The target is a thermonuclease family protein from a Gammaproteobacteria bacterium.

Target sequence: MVYLLVPILLLHAAALPADTGSYSLLQIEDGDTLVIELGSRPARVQLLGIDAPEDIANPKLIKDAERTGISQDLLLDLGRQATRHLQLLIGSAAAVKVEGDLKSTDKYGRVPVVVTLPGEKISLNSSMVQQGYAIALGSFSIGNGDQSELLRLEEQARNNQTGLWQSNPELMQAWSGRSIGTRHDLQN

Starting minibinder: MPFTRAELEAMLEILDELIERVFERMLETEDSDDDDDDERFAEDSWILNQLKRMRERVRRMLQ

This is the structural model for those sequences.
């Protein structure tokens, strides 16, 4: 009796496989989306556990604008800064290391993954949050991806006012729904 | 042969129209319970990004 239940539970728990591989980088789509060559086809991958402001008019941008009362153009400018930063982080890299379930897609047709440049220990996921160009979302644990670490890096970026938290603090707070700490609270 | 300024301006107008059409189709298919609409939404997300990339390239050529 017990042995039959254990195999069923293990199969269910093992539904979250992770693959690791090196793939040609074809495009940087926006601040949290890349296009890689998977087999003979392009595949869109999303930086797992983070969200960057939108840099193209899409349904999410409309919802963000309605929620915040901020014009679409201002939100798009915020997203373009995030995209440019990801472009700077990647530089001339021709390939990336990818870790995740390559058979899983979100509603946008993107595969959620942890992405790391060759020879680097910190992921692009973590770098974008740490440097203040994305926020931490969701609950997950896979490879080098961990929501608690992303949340810690985001809090650090907010409190240190790095990236968009420095250049566009009011917009970034409104878009993200997250507050910047004040220096008065820290007593210097 | 390089594109003329008039050709680039016409391409920009066409790209703007296509982006608007794809965007509106995404609004119609977003959060649908229909599996076919889910596939169309994902395809349109890809198409929208490619059209945006082409538009930015055309804009740079006009500068």
């Amino acid at each position: 009796m017990v042995y039959l239940l254990v195999p069923i539970l293990l199969l269910h728990a093992a539904a979250l496989p992770a693959d690791t591989g090196s793939y040609s980088l074809l495009q940087i789509e926006d601040g949290d989306t890349l296009v890689i060559e998977l087999g003979s086809r392009p595949a869109r991958v999303q930086l797992l556990g983070i969200d960057a402001p939108e840099d193209i008019a899409n349904p999410k941008l409309i919802k963000d604008a309605e929620r915040t009362g901020i014009s679409q153009d201002l939100l798009l400018d915020l997203g373009r800064q995030a995209t440019r930063h990801l472009q700077l982080l990647i530089g001339s890299a021709a390939a990336v290391k990818v870790e995740g379930d390559l058979k899983s897609t979100d509603k946008y047709g993107r595969v959620p993954v942890v992405v790391t440049l060759p020879g680097e220990k910190i992921s692009l996921n973590s770098s974008m949050v740490q440097q203040g160009y994305a926020i931490a979302l969701g609950s997950f644990s896979i490879g080098n991806g961990d929501q608690s670490e992303l949340l810690r890096l985001e809090e650090q970026a907010r409190n240190n006012q790095t990236g968009l938290w420095q250049s566009n603090p009011e917009l970034m707070q409104a878009w993200s729904g997250r507050s910047i700490g004040t220096r008065h609270d820290l007593q210097n | 042969m390089p594109f003329t300024r008039a050709e680039l301006e016409a391409m920009l107008e066409i790209l703007d129209e296509l982006i608007e059409r794809v965007f509106e189709r995404m609004l119609e298919t977003e959060d649908s319970d229909d599996d076919d609409d889910d596939e169309r939404f994902a395809e349109d997300s890809w198409i929208l990004n490619q059209l945006k990339r082409m538009r930015e390239r055309v804009r740079r050529m006009l500068q």

Every structure and verdict here comes from computation, and no affinity was measured.

The first candidate combined p.Asp31Gly and p.Asn49Tyr. The binder's loop residue Asp31 had formed a salt bridge with target Lys63, while Asn49, on its second helix, hydrogen-bonded to target Glu29. Predicted affinity decreased sharply, and no reliable pose emerged. Giving up both polar links may have been too costly.

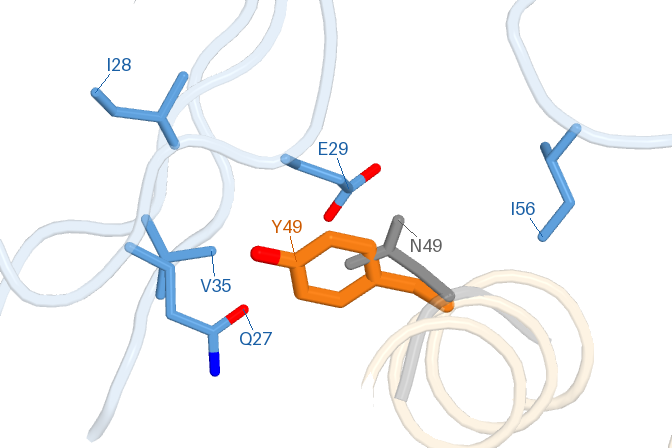
p.Asn49Tyr overlaid on the earlier pose near target Glu29 and Ile56, with the old side chain gray, the new one orange and target residues blue. Each close-up shows one of several predicted models, with close polar atoms joined by dashes; the discussion ignores those that don't recur across predictions.

Next came p.Phe41Trp and p.Leu48Gln, both on the second helix. Phe41 had rested against target Pro59, Lys107 and Tyr108, and Leu48 against Ile56. The candidate came out far behind in the prediction, with its placement uncertain. A larger ring may have fitted poorly, or polar glutamine may have been a poor partner for isoleucine.

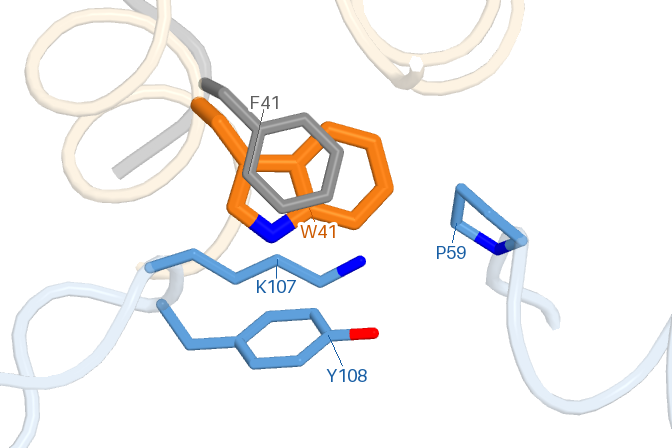
p.Phe41Trp overlaid on the earlier pose beside target Pro59, Lys107 and Tyr108.

Another candidate carried p.Phe23Gln, p.Phe41Ala, p.Trp46Asn and p.Leu48Met. On the first helix, Phe23 had covered target Ala57, Asn58, Pro59 and Ile62. Trp46 had touched target Val35, Pro42 and Arg44, with Phe41 and Leu48 placed as before. The predicted effect was strongly negative. The binder could not be placed dependably, plausibly because so much aromatic surface disappeared.

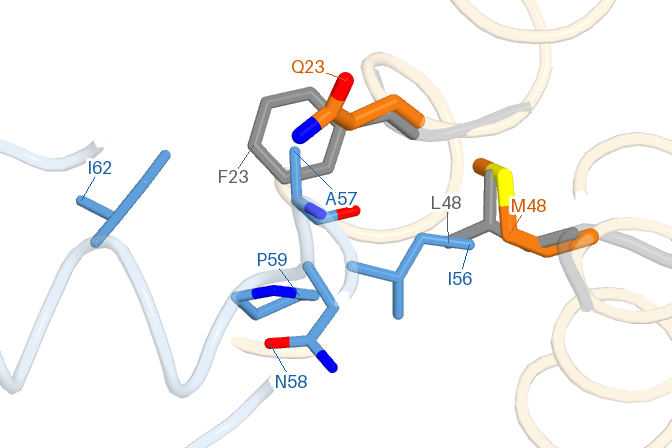
p.Phe23Gln and p.Leu48Met overlaid on the earlier pose near target Ile56, Pro59 and Ile62.

With p.Asn49His and p.Lys52His, Glu29's partner changed along with a lysine that had touched target Ile56 and bound Asp55 through a salt bridge and a backbone hydrogen bond. This candidate was predicted to bind much more tightly and became the best design so far. His49 hydrogen-bonded to Glu29's backbone and touched Glu29 and Ile56, while His52 lay against Ile56 and Ala57. Polar rings may suit this meeting of acidic and nonpolar surface, enough to outweigh lost contacts with Asp55, Pro42 and part of Pro59.

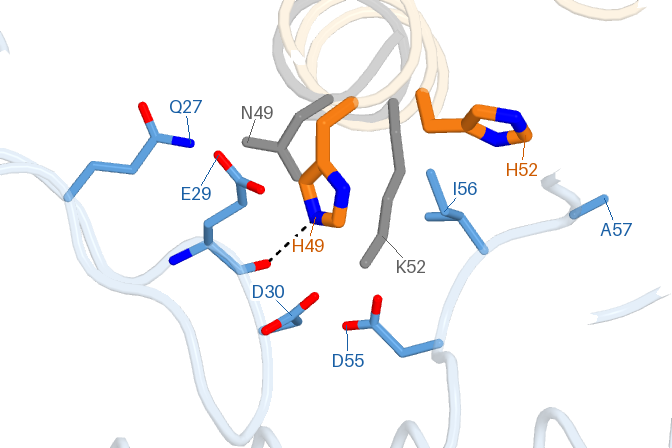
p.Asn49His and p.Lys52His beside target Glu29, Asp55, Ile56 and Ala57.

Onto that design went p.Phe23Trp, p.Met26Trp, p.Ala42Asp and p.Arg53His. Phe23 and Met26 had flanked target Pro59, Ala42 had touched Tyr108, and Arg53 had touched Gln27. The result was far inferior by the score and lacked a trustworthy pose. Crowding around Pro59 is one possible cause, and a charge against Tyr108 another.

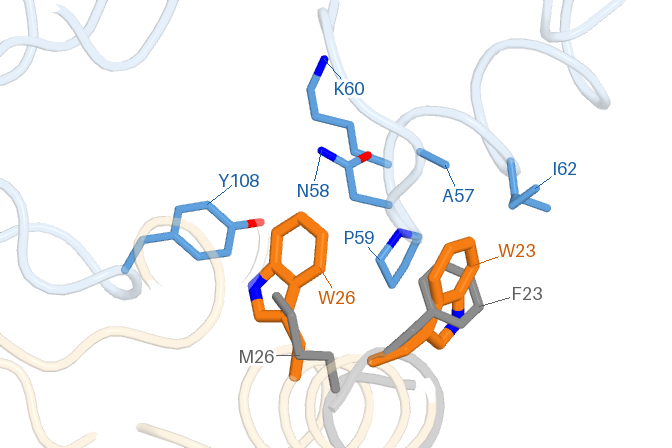
p.Phe23Trp and p.Met26Trp near target Pro59, Ile62 and Tyr108.

The edits p.Glu30Arg and p.Ala42Ile replaced a loop glutamate bridging target Lys63 and Lys107, and the alanine beside Tyr108. Predicted affinity decreased. The binder adopted a different pose, with Arg30 hydrogen-bonding to target Thr105 and Ile42 touching Leu137. Reversing the charge that faced the lysines may have disfavored the original arrangement.

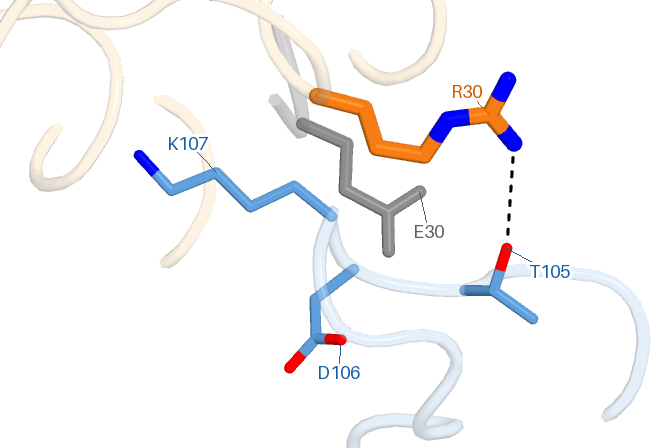
p.Glu30Arg near target Thr105, Asp106 and Lys107, with the old binder overlaid on the new pose.

Then p.Leu48Tyr and p.His49Tyr replaced the leucine against target Ile56 and Asn58 and the histidine against Glu29 and Ile56. This candidate came out behind in the prediction. Tyr48 hydrogen-bonded to the backbone of target Ala57, but binder Phe23 lost touch with that residue. Tyr49 bonded to target Gln27, abandoning Ile56 and the Glu29 backbone. The larger rings seemingly displaced useful contacts.

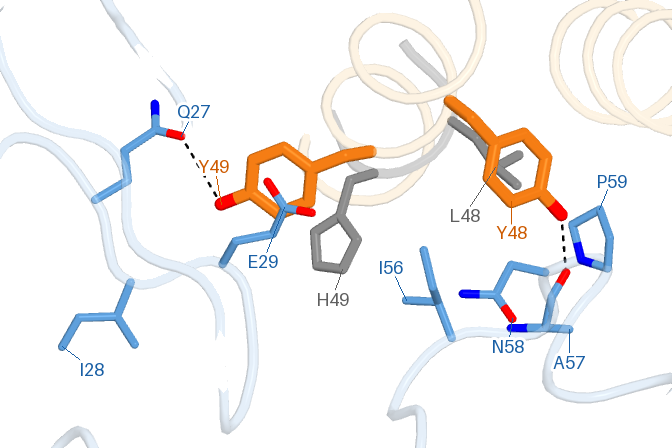
p.His49Tyr and p.Leu48Tyr among target Gln27, Glu29, Ile56 and Ala57.

In p.Glu30Gly with p.Phe41Leu, the edits fell on the glutamate between the target lysines and the ring against Lys107 and Tyr108. The binder was predicted to bind more weakly. Leu41 kept both neighbors, whereas Gly30 made no lasting contact, which points to the missing salt bridges as the likelier cost.

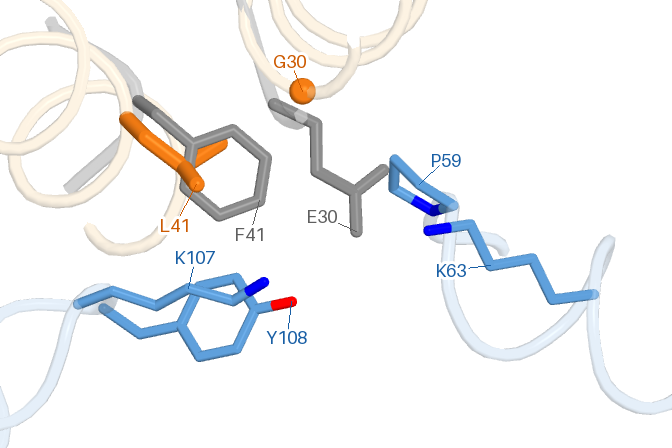
p.Phe41Leu and p.Glu30Gly near target Lys63, Lys107 and Tyr108.

The following candidate joined p.Glu30Gln, p.Asp38Glu, p.Ser45Ala and p.Trp46Phe. Besides Glu30's salt bridges, this involved Asp38's glancing contact with target Lys107, Ser45's hydrogen bond to Arg44 and contact with Tyr108, and Trp46's contacts with Val35 and Arg44. The predicted effect was negative. Gln30 kept only a hydrogen bond to Lys63, Glu38 stayed marginal, Ala45 lost Arg44, and Phe46 lost Val35. Weaker pairing with the target's positive residues could explain the result.

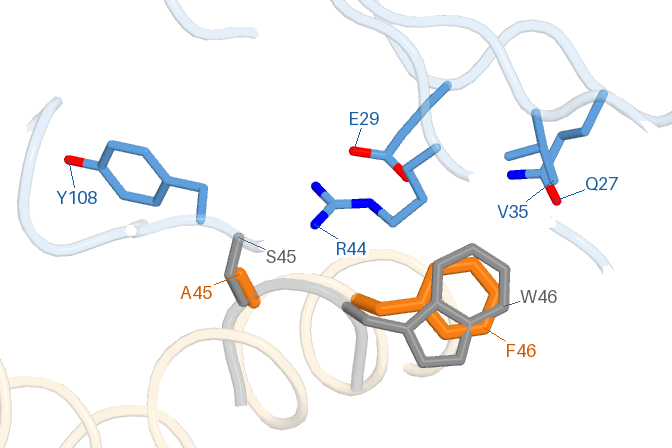
p.Trp46Phe and p.Ser45Ala beside target Val35, Arg44 and Tyr108.

Along the second helix came p.Ser45Arg, p.Trp46Tyr, p.His49Lys and p.His52Tyr. The first pair of positions had faced target Arg44, and the histidines had shared Ile56. Predicted affinity decreased steeply, and the pose was unresolved. Repulsion between Arg45 and target Arg44 is plausible, though the edits cannot be separated.

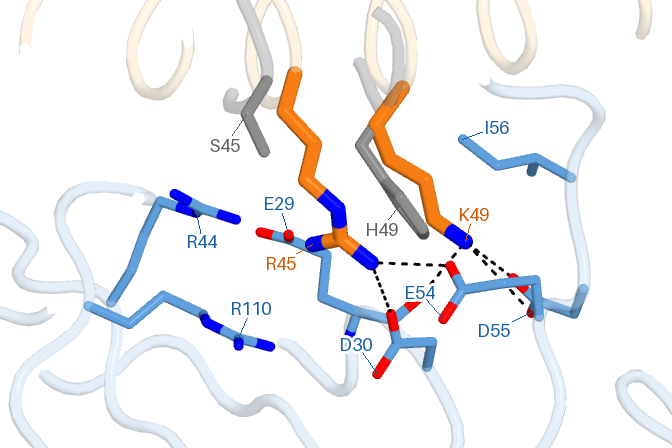
p.His49Lys and p.Ser45Arg near target Glu29, Asp30, Arg44 and Asp55.

The pair p.Glu30Asp and p.Ser45Trp changed the lysines' acidic partner and the serine beside target Arg44 and Tyr108. By the score, it was far inferior. Asp30 preserved both salt bridges. Trp45 gave up Arg44 and reached target Asn58, Pro59 and Lys60, while binder His49 lost its backbone hydrogen bond. Bulk at position 45 was the likelier problem.

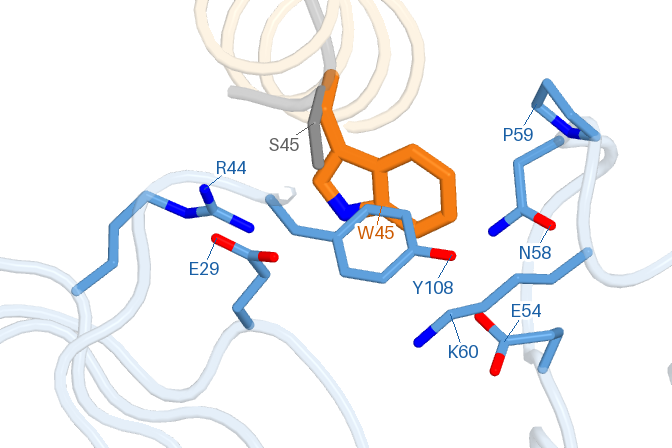
p.Ser45Trp among target Arg44, Asn58, Pro59, Lys60 and Tyr108.

Next, p.His49Arg and p.Arg53Tyr replaced the residues touching target Glu29 and Ile56, and Gln27, respectively. Predicted affinity was essentially unchanged, so the histidine design stayed. Arg49 retained the histidine's contacts and added salt bridges to target Glu29, Asp30 and Asp55, but Tyr53 found no steady partner. A gain and a loss may have cancelled, or neither mattered much.

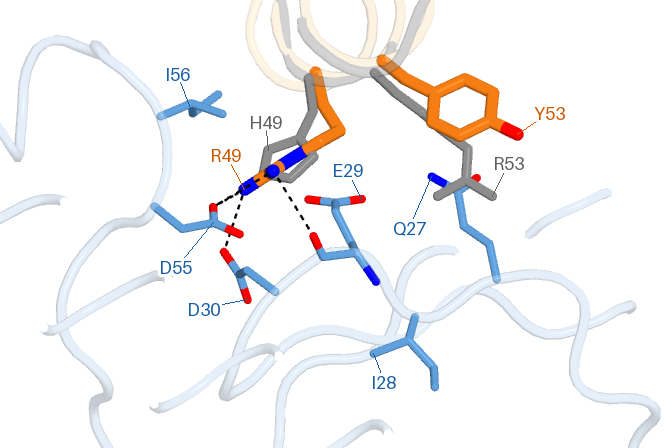
p.His49Arg and p.Arg53Tyr near target Gln27, Glu29, Asp30 and Asp55.

With p.Trp46Phe and p.His52Tyr, the rings against target Val35 and Arg44, and against Ile56 and Ala57, were exchanged. The candidate came out level in the prediction and was not carried forward. Phe46 kept Arg44 and Tyr52 kept Ile56, while binder His49 shifted its hydrogen bonding from the backbone to the Glu29 and Asp30 side chains. The Val35 and Ala57 contacts looked dispensable.

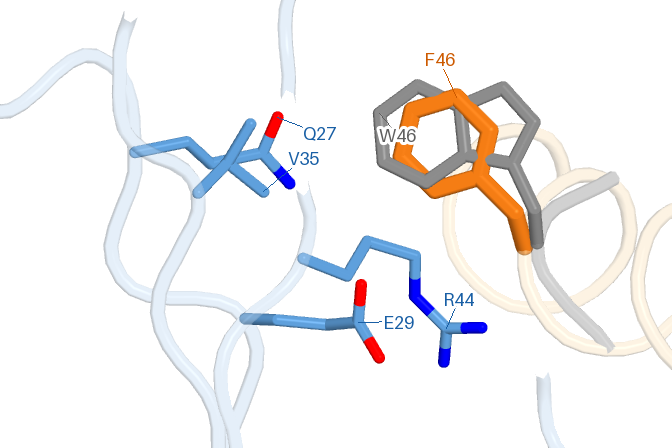
p.Trp46Phe beside target Val35 and Arg44.

Another candidate brought together p.Leu27Gln, p.Phe41His, p.Leu48Tyr and p.Arg53Leu. The old residues had touched target Pro59, Lys107 and Tyr108, Ile56 and Asn58, and Gln27, respectively. It was predicted to bind far more weakly. His41 and Leu53 kept their neighbors, but Gln27 of the binder only grazed Pro59. Tyr48 again reached target Ala57 as Phe23 lost it, and binder Glu30 traded its Lys107 salt bridge for a backbone hydrogen bond. Poorer coverage around Pro59 may have contributed.

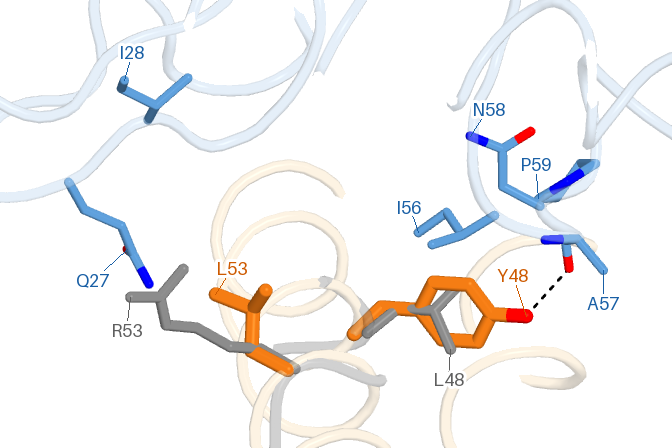
p.Leu48Tyr and p.Arg53Leu near target Gln27, Ile56, Ala57 and Asn58.

Then came p.Asp33Gly, p.Ser45Asp, p.Trp46Phe and p.Met54Gln. Asp33, in the loop, and Met54, on the second helix, had no regular target partners, while Ser45 and Trp46 adjoined target Arg44. Predicted affinity increased, making this the best design so far. Asp45 formed a salt bridge with Arg44 and kept Tyr108, despite lying near the like charge of target Glu29. Phe46 touched Arg44, while Gly33 and Gln54 stayed clear of the target. Binder Asp31 gained a salt bridge to Lys107, and His49 switched its hydrogen bond to target Asp30. Better charge pairing is a reasonable explanation, although no edit was isolated.

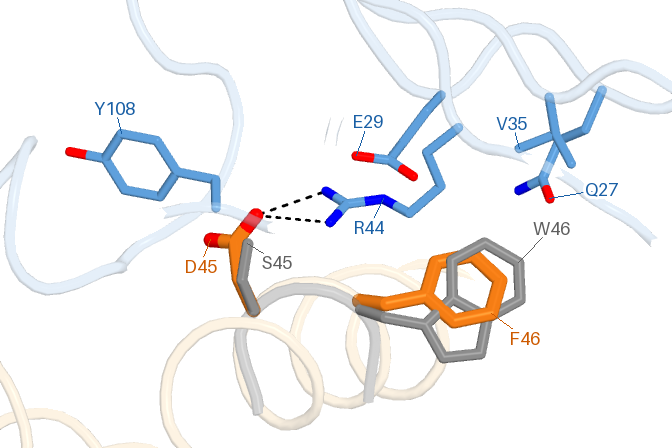
p.Ser45Asp and p.Trp46Phe beside target Glu29, Arg44 and Tyr108.

On this new background, p.Met26Phe and p.Phe46Trp enlarged the residues against target Pro59 and Arg44. The predicted effect was strongly negative. Phe26 added target Tyr108 and Trp46 regained Val35, while binder Asp31 lost its Lys107 salt bridge. Since tryptophan had been tolerated earlier, Phe26 is the more natural suspect, but the contacts hardly explain so large a drop.

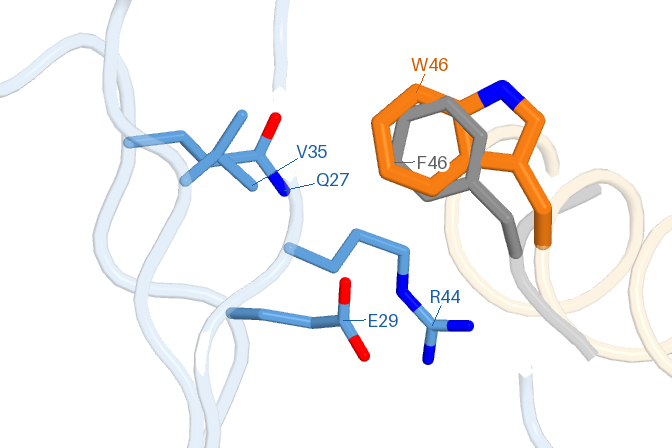
p.Phe46Trp beside target Val35 and Arg44.

The combination p.Asp45Ser, p.Phe46Trp, p.His49Asn and p.His52Gln altered both partners of target Arg44 and both histidines on Ile56, including the one bonded to Asp30. It came out behind in the prediction. Trp46 recovered Val35 and Gln52 bonded to Ala57's backbone, but Ser45 offered Arg44 only a hydrogen bond and Asn49 lost Asp30. Binder Leu48 also left Ile56, and Gln50 lost its hydrogen bond to target Gln27. Those losses probably outweighed the gains.

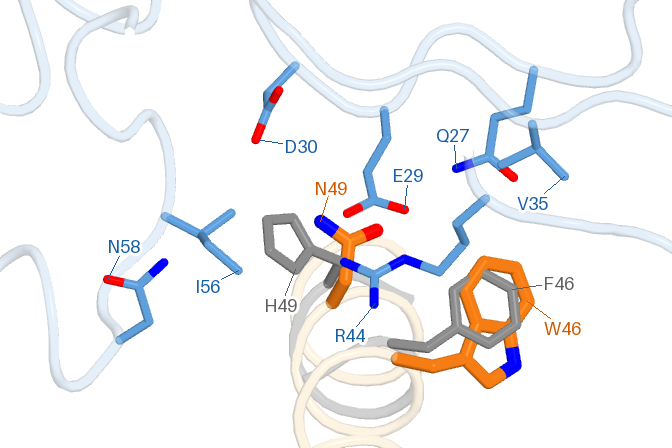
p.His49Asn and p.Phe46Trp near target Glu29, Asp30, Arg44 and Ile56.

A further candidate carried p.Asp45Pro, p.Gln50Arg, p.His52Met and p.Arg53Lys. Asp45 had paired with target Arg44, His52 had touched Ile56, and Gln50 and Arg53 had met Gln27. Predicted affinity decreased greatly, with no credible pose. Proline cannot form that salt bridge and may also have distorted the helix.

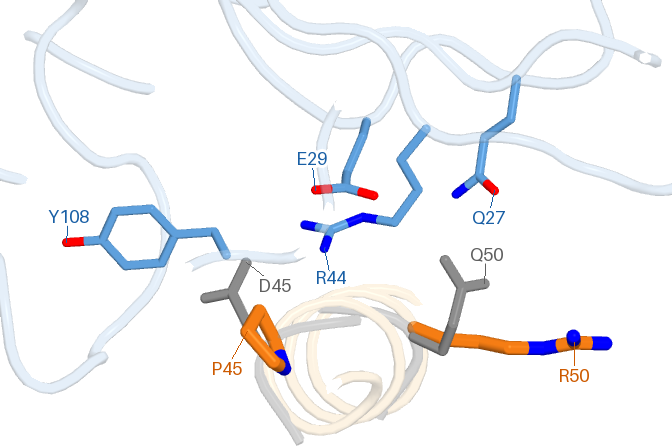
p.Asp45Pro and p.Gln50Arg overlaid on the earlier pose near target Gln27 and Arg44.

The best design overall therefore carried p.Asp33Gly, p.Ser45Asp, p.Trp46Phe, p.Asn49His, p.Lys52His and p.Met54Gln. It had a confidently modelled interface and was predicted to bind much more tightly than the starting binder.

Its sequence: MPFTRAELEAMLEILDELIERVFERMLETEDSGDDDDDERFAEDDFILHQLHRQRERVRRMLQ

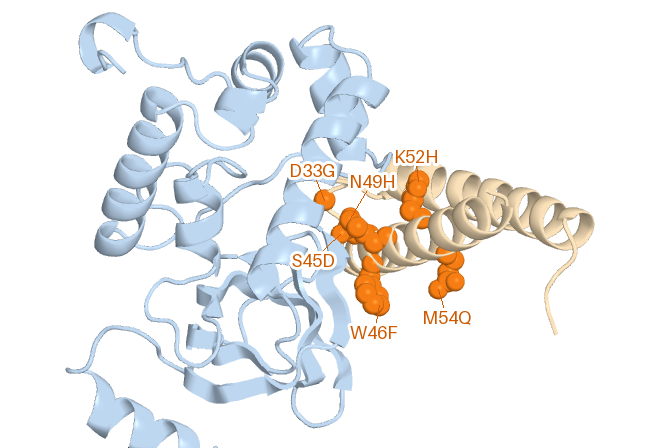
The final complex, with the target pale blue, the binder pale orange and side chains that differ from the start shown as orange spheres.

For this target, the predictions favored nonpolar Phe23, Met26 and Leu27 over the target's helical Pro59, Phe41 and small Ala42 against its Lys107–Tyr108 loop, and Leu48 against Ile56. They favored acids at binder positions 30 and 31 facing the target lysines, and Asp45 with an aromatic residue at 46 beside Arg44. Histidines at 49 and 52 suited the surface spanning target Glu29, Asp30 and Ile56, although Arg49 and Tyr52 each appeared in a candidate that held level. Gln50 and Arg53 covered target Gln27.

The predictions disfavored candidates that removed or reversed the charge at binder position 30, enlarged the residues around target Pro59, placed tyrosine at 48, or put bulk, positive charge or proline at 45. Because edits always came in groups, these preferences remain inferences, and additional contacts alone did not ensure tighter predicted binding.